The target is a MoaD/ThiS family protein from the TACK group of archaea.

Target sequence: MKDMKLKFLGKPRELLGKELTIDLEDRVTLREIINTLPEEVQKLITDGKKFKMIVLINGVSAESKGGLEAEVGPEDEIIIMPEVGGGYSLFTLDRKE

Starting design, a 63-residue minibinder: DPKDELKYFVFRVLFSAFRKRANYLRTLRKNGKITEEEFRRLIREAKKKLIELMFEVEDLIDQ

The predicted pose of the binder on its target:
């Protein structure tokens, strides 16, 4: 309830395990969170400008919330998962106006 | 690595099923069979199911 959770599927899971819990006092950017991970994992997730994997903030695509600059904080759940065989664009179909 | 190959094969199958479900729901919306709100809800449920199944696959392969 007071912590942010990172959950991993695919290669990041092999490297870091299924879940990490991060204590945060304030809201930060997704970029800042990714920068705290081992460099090997950072390179799997992003090239510094775009995501290379699907990143969800509370089930919503991070791309819909500002990409790497999306704000995250305590009690948020971040899921980092591979995109396999297309369909990423279909992941955003539940976006609201 | 054989475990990686199996894992990503299953992930590919799961994503294929998600795409088919999503496109079917788009057709229902286009044809007026469900509302925009129902469409968005059903897409969220399909996404949730995909993610749950992916975690279950990883858990099974990891044992």
């Amino acid at each position: 309830m007071k912590d942010m959770k990172l959950k991993f599927l695919g290669k990041p899971r092999e490297l870091l395990g299924k879940e990490l819990t991060i204590d945060l006092e304030d809201r930060v950017t997704l970029r800042e969170i990714i920068n705290t991970l081992p460099e090997e994992v950072q390179k799997l997730i992003t090239d510094g400008k775009k995501f290379k994997m699907i990143v969800l903030i509370n089930g919503v695509s991070a791309e819909s919330k500002g990409g790497l600059e999306a704000e995250v904080g305590p009690e948020d759940e971040i899921i980092i998962m591979p995109e396999v065989g297309g369909g990423y664009s279909l992941f955003t179909l539940d976006r609201k106006e | 690595d054989p475990k990686d190959e199996l894992k990503y094969f299953v992930f590919r199958v799961l994503f294929s099923a998600f795409r088919k479900r999503a496109n079917y729901l788009r057709t229902l919306r286009k044809n007026g069979k469900i509302t925009e709100e129902e469409f968005r809800r059903l897409i969220r449920e399909a996404k949730k199911k995909l993610i749950e199944l992916m975690f279950e696959v990883e858990d099974l392969i990891d044992q």

The binder sets two helices against a hydrophobic patch formed by target L9, I54, L56, M81, P82 and V84. Target R13 and E14 offer charges on one side, while on the other a glycine-rich loop, G85 to G87, leads to target L90, F91, L93 and D94. Every structure and binding effect described here is computed rather than measured.

## Candidate 1: D4K

Binder D4, in the first helix, sits near the like charge of target E14. Introducing D4K is predicted to raise binding. The lysine packs against E14 and forms a salt bridge with it. Trading repulsion for attraction probably outweighs the nearby positive charge of target K11. The substitution is carried forward.

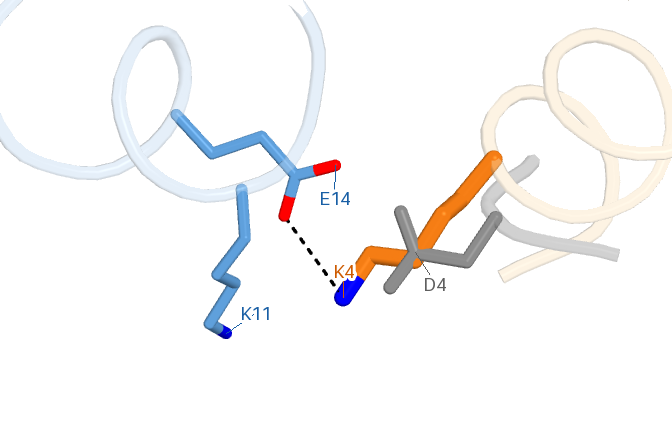
D4K beside target K11 and E14, with the old side chain gray, the new one orange and target residues blue. Throughout, dashed lines are the polar contacts of just the one model drawn; a bond that most other predictions lack is treated as absent in the text.

## Candidate 2: R26L and D62E

Binder R26 rests on target L90 and L93, and binder D62 pairs with target R13. This variant's modelled engagement with the target intensifies. L26 touches only L93, and E62 keeps the salt bridge. Leucine may suit its nonpolar neighbor, or glutamate may reach R13 more comfortably, but their effects cannot be separated. Both join D4K in the best design so far.

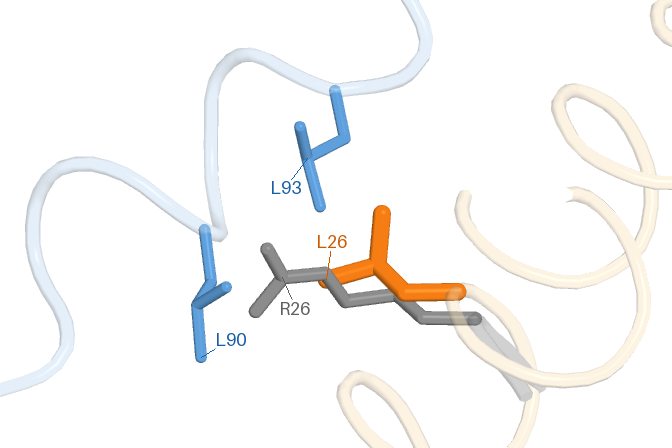
R26L with target L90 and L93.

## Candidate 3: R12A and F15M

Binder R12 leans on target V84, while binder F15 lies against target I54, M81, E83 and V84. The double change is predicted to hurt binding. A12 hardly reaches V84, and M15 leaves I54 and M81, touching V84, G87 and F91. Binder R19 also loses backbone hydrogen bonds. Thinner packing is a plausible cause, and neither substitution is kept.

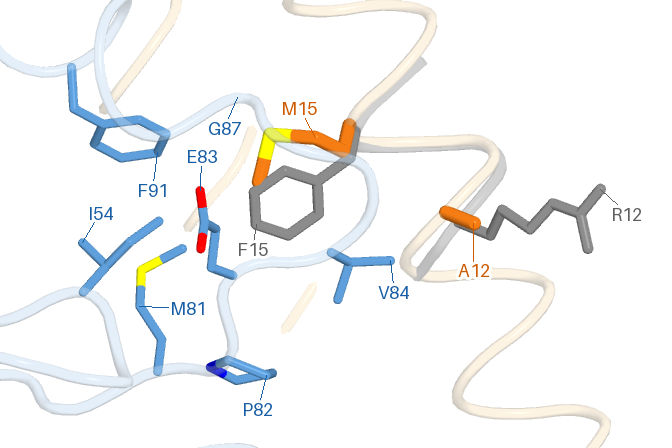
F15M and R12A near target I54, M81, V84 and F91.

## Candidate 4: K47R, E58I and D59E

In the second helix, K47 hydrogen-bonds to the backbone of target G59 and F91 and pairs with target D94. Binder E58 touches target L9 and R13 and bonds to the G10 backbone, while binder D59 pairs with R13. Together the substitutions are expected to lower binding sharply. The binder shifts, R47 loses the G59 bond, and I58 cannot bond to G10, although E59 still reaches R13. The lost backbone anchors may explain the drop, and the candidate is discarded.

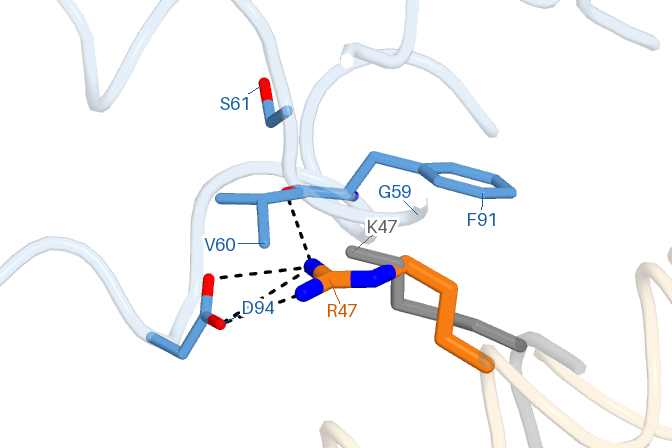
K47R with target G59, F91 and D94.

## Candidate 5: F15Q, N31S and E58Q

Binder F15 covers the hydrophobic patch, N31 has no lasting target contact, and E58 sits by target L9, G10 and R13. Predicted engagement fades greatly. Q15 exchanges its packing for hydrogen bonds to the backbone of target P82 and V84, Q58 leaves L9, and S31 stays uninvolved. The new bonds probably cannot repay the loss of both a ring and a charge, and nothing is retained.

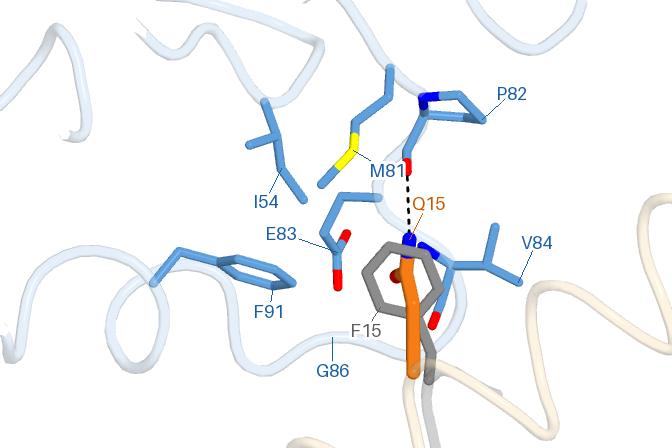
F15Q among target I54, M81, P82 and V84.

## Candidate 6: K4E and F18W

Binder K4 pairs with target E14, and binder F18 packs against target L90 and F91. This change hurts computed binding. W18 has the same partners as F18, but E4 restores the repulsion with E14. The charge reversal is the likelier cause, given candidate 1, though tryptophan may contribute. Both are dropped.

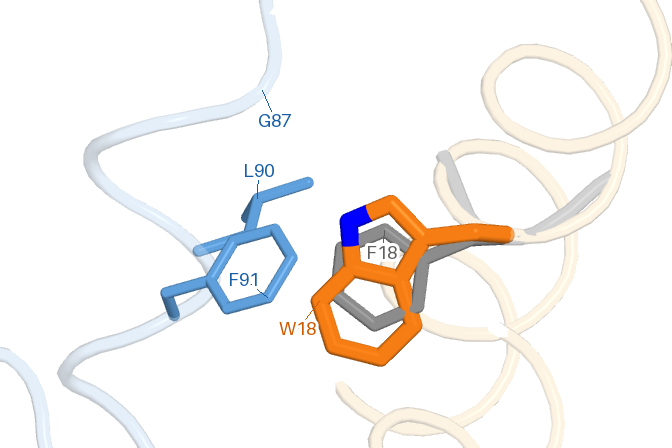
F18W beside target G87, L90 and F91.

## Candidate 7: F11W

Binder F11 touches target P82. Introducing F11W is predicted to lower binding. The larger ring also reaches target L9, G10 and V84, but binder K4 and Y8 lose contacts with target E14, G10 and K11. Tryptophan seems to gain its contacts at its neighbors' expense, so F11 stays.

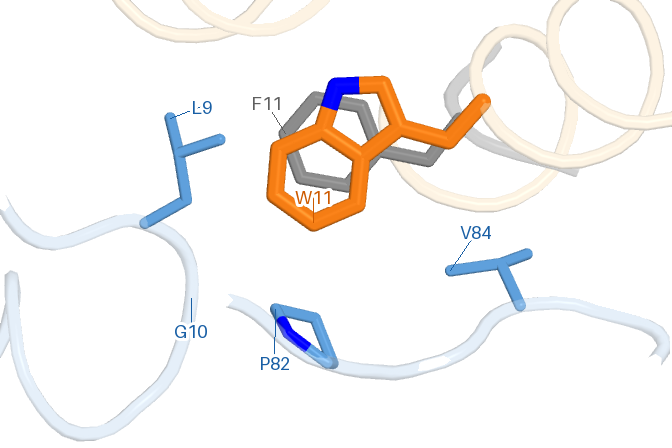
F11W with target L9, G10, P82 and V84.

## Candidate 8: F18W, M54K and F55T

Binder F18 meets target L90 and F91, M54 covers target L9, M81 and P82, and F55 lies on target K7, L9 and I79. Predicted engagement falls steeply, and no reliable binding arrangement emerges. New contacts therefore cannot be read, but placing a charge and a small polar group on the hydrophobic patch is a reasonable suspect. The candidate is set aside.

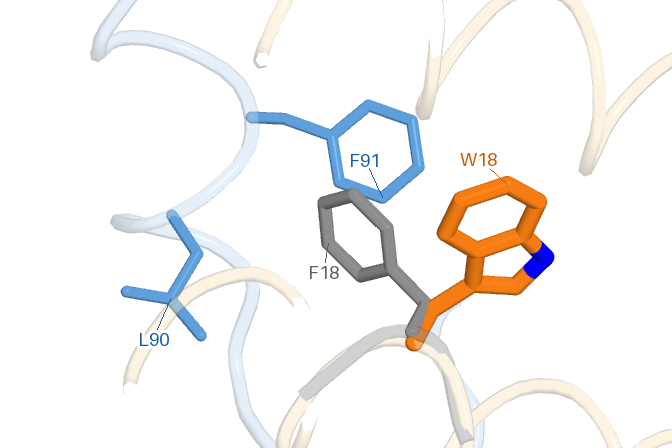
F18W near target L90 and F91, with the variant overlaid on the earlier design's pose.

## Candidate 9: L26R, K47L and E58Q

Binder L26 touches target L93, K47 ties into target G59, F91 and D94, and E58 adjoins target L9, G10 and R13. The combination is predicted to hurt binding badly. R26 still touches L93 and Q58 again leaves L9, while L47 contacts only target L56. Leucine cannot supply lysine's hydrogen bonds or salt bridge, which probably accounts for part of the loss. None is adopted.

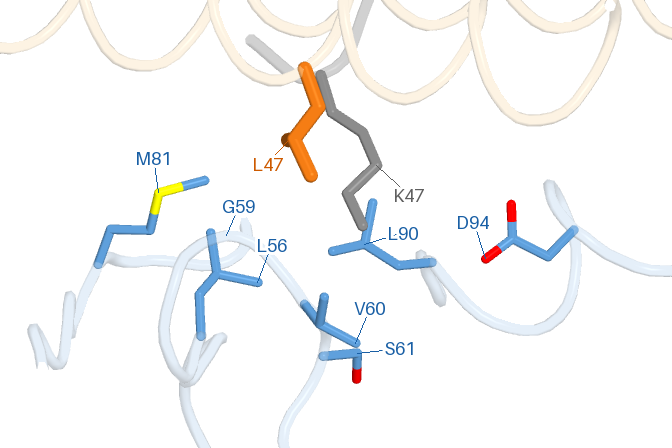
K47L near target L56, G59 and D94.

## Candidate 10: F39L

Binder F39 rests against target L93. Introducing F39L is expected to leave binding essentially intact. Leucine makes no persistent target contact, suggesting that the ring contributes little here. The best design so far keeps F39.

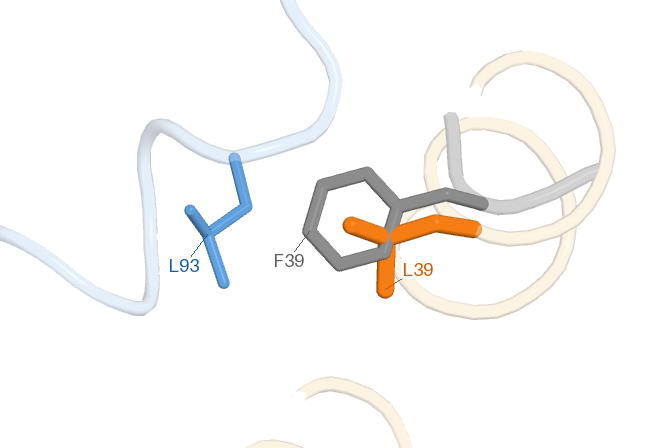
F39L beside target L93.

## Candidate 11: F39L and I51V

Binder F39 touches target L93, and binder I51 packs against target L56 and M81. The variant's modelled engagement remains about steady. L39 again loses its contact, and V51 keeps only M81. The reach to L56 appears dispensable, but with no gain the pair is not carried forward.

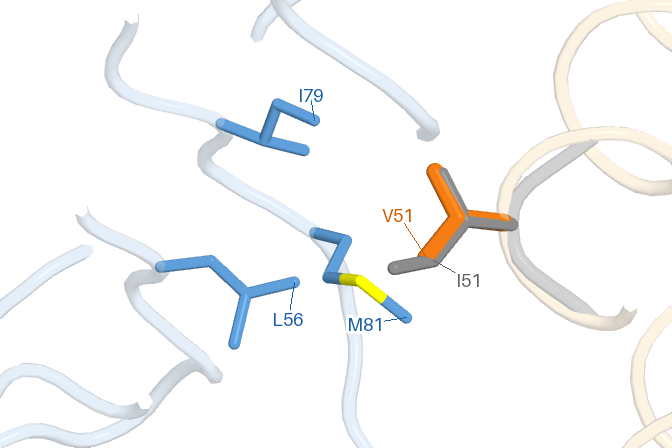
I51V with target L56, I79 and M81.

## Candidate 12: E58Q

Binder E58 packs against target L9 and R13 and bonds to the G10 backbone. On its own, the E58Q change hurts predicted binding. Glutamine preserves the hydrogen bond and the R13 contact but loses L9. Since the two side chains are similar in shape, the negative charge beside R13 probably matters, which also fits candidates 4, 5 and 9. E58 stays.

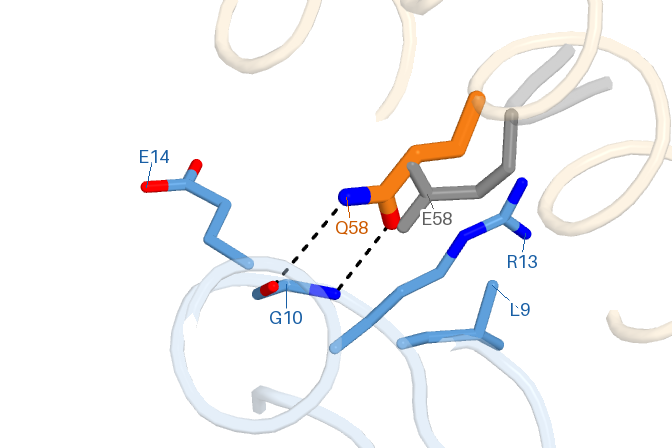
E58Q with target L9, G10 and R13.

## Candidate 13: R19K and E62D

Binder R19 hydrogen-bonds to the backbone of target V84, G85 and G86, and binder E62 pairs with target R13. Introducing both substitutions is predicted to lower binding. D62 keeps the salt bridge, while K19 bonds only to G85. Arginine's branched tip may suit the loop's exposed carbonyls better, although the shorter acid could share responsibility. Neither is kept.

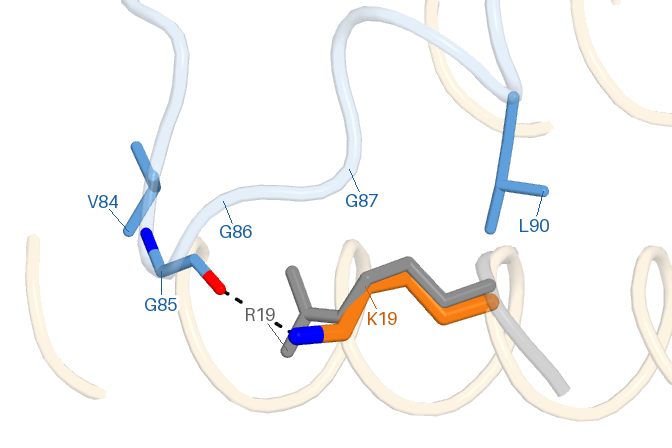
R19K along target V84, G85, G86 and G87.

## Candidate 14: F11W and R44H

Binder F11 contacts target P82, and binder R44 lies against target D94. The variant's computed engagement fades. H44 adds a hydrogen bond to D94, while W11 spreads out as before and binder K4 and Y8 again lose contacts. F11W could explain the decline by itself, and both are left behind.

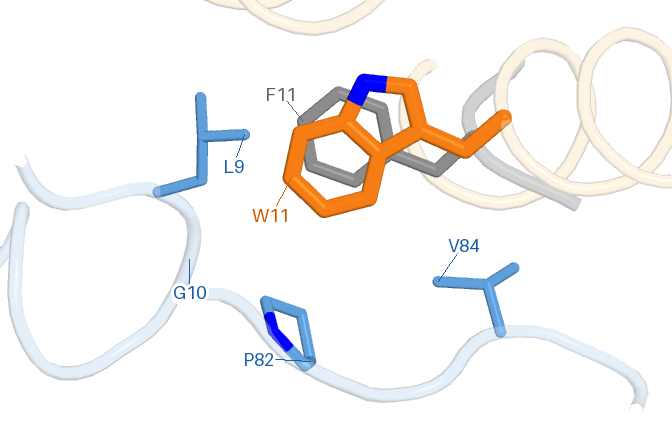
F11W against target L9, G10, P82 and V84.

## Candidate 15: F18A

Binder F18 packs against target L90 and F91. The F18A change is predicted to be roughly neutral for binding. Alanine only grazes L90, and binder R19 loses some contacts, while binder K47 picks up L90. The contacts do not explain why so little changes. The best design so far retains F18.

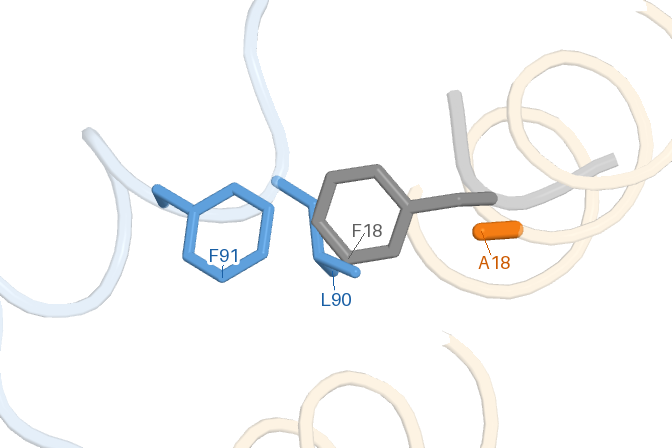
F18A near target L90 and F91.

## Candidate 16: F15W, R40Y and I51V

Binder F15 lies on target I54, M81, E83 and V84, R40 on target D94 and K96, and I51 on target L56 and M81. Introducing the trio is predicted to raise binding. W15 keeps the old partners and adds target G87 and F91, Y40 packs against D94 and R95, and V51 exchanges L56 for F91. Fuller packing around F91 may be responsible, though no single substitution can take the credit. All are carried forward.

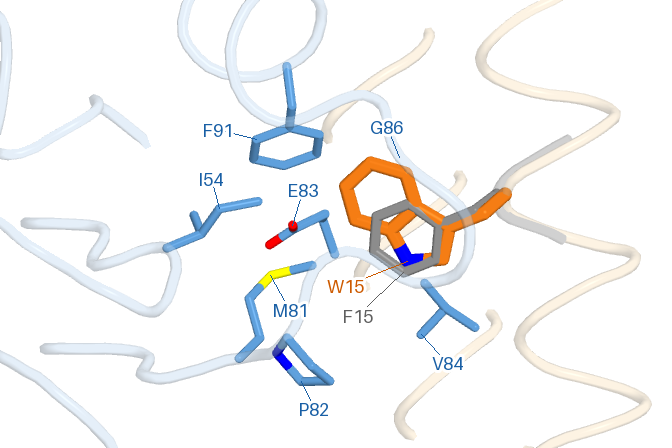
F15W among target I54, M81, V84 and F91.

## What this target wants from a binder

Candidate 16 is the best overall, combining D4K, F15W, R26L, R40Y, I51V and D62E. Its interface is modelled with confidence, and its predicted binding is far better than the starting design's.

Final sequence: DPKKELKYFVFRVLWSAFRKRANYLLTLRKNGKITEEEFYRLIREAKKKLVELMFEVEDLIEQ

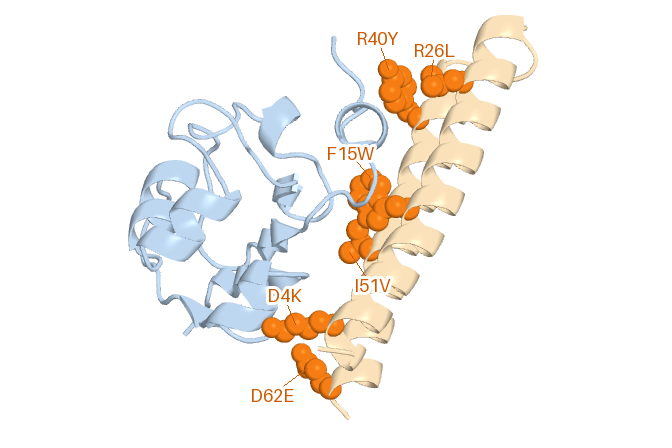
The final complex, with the target pale blue, the binder pale orange and side chains that differ from the start as orange spheres.

At the center, the predictions favor a large aromatic at binder position 15, facing target I54, M81, V84 and F91, with hydrophobic residues at binder 51, 54 and 55. Around that core they favor lysine at 4 for target E14, arginine at 19 for the glycine-rich loop, lysine at 47 for target D94 and the nearby backbone, and glutamate at 58 among the acids facing target R13. The evidence is most direct for positions 4 and 58, since the other preferences come from combined substitutions.

The predictions argue against an acid at binder position 4, tryptophan at 11, loss of the charge at 58, and polar replacements on the hydrophobic patch. Smaller side chains appear tolerated at 18, 39 and 51.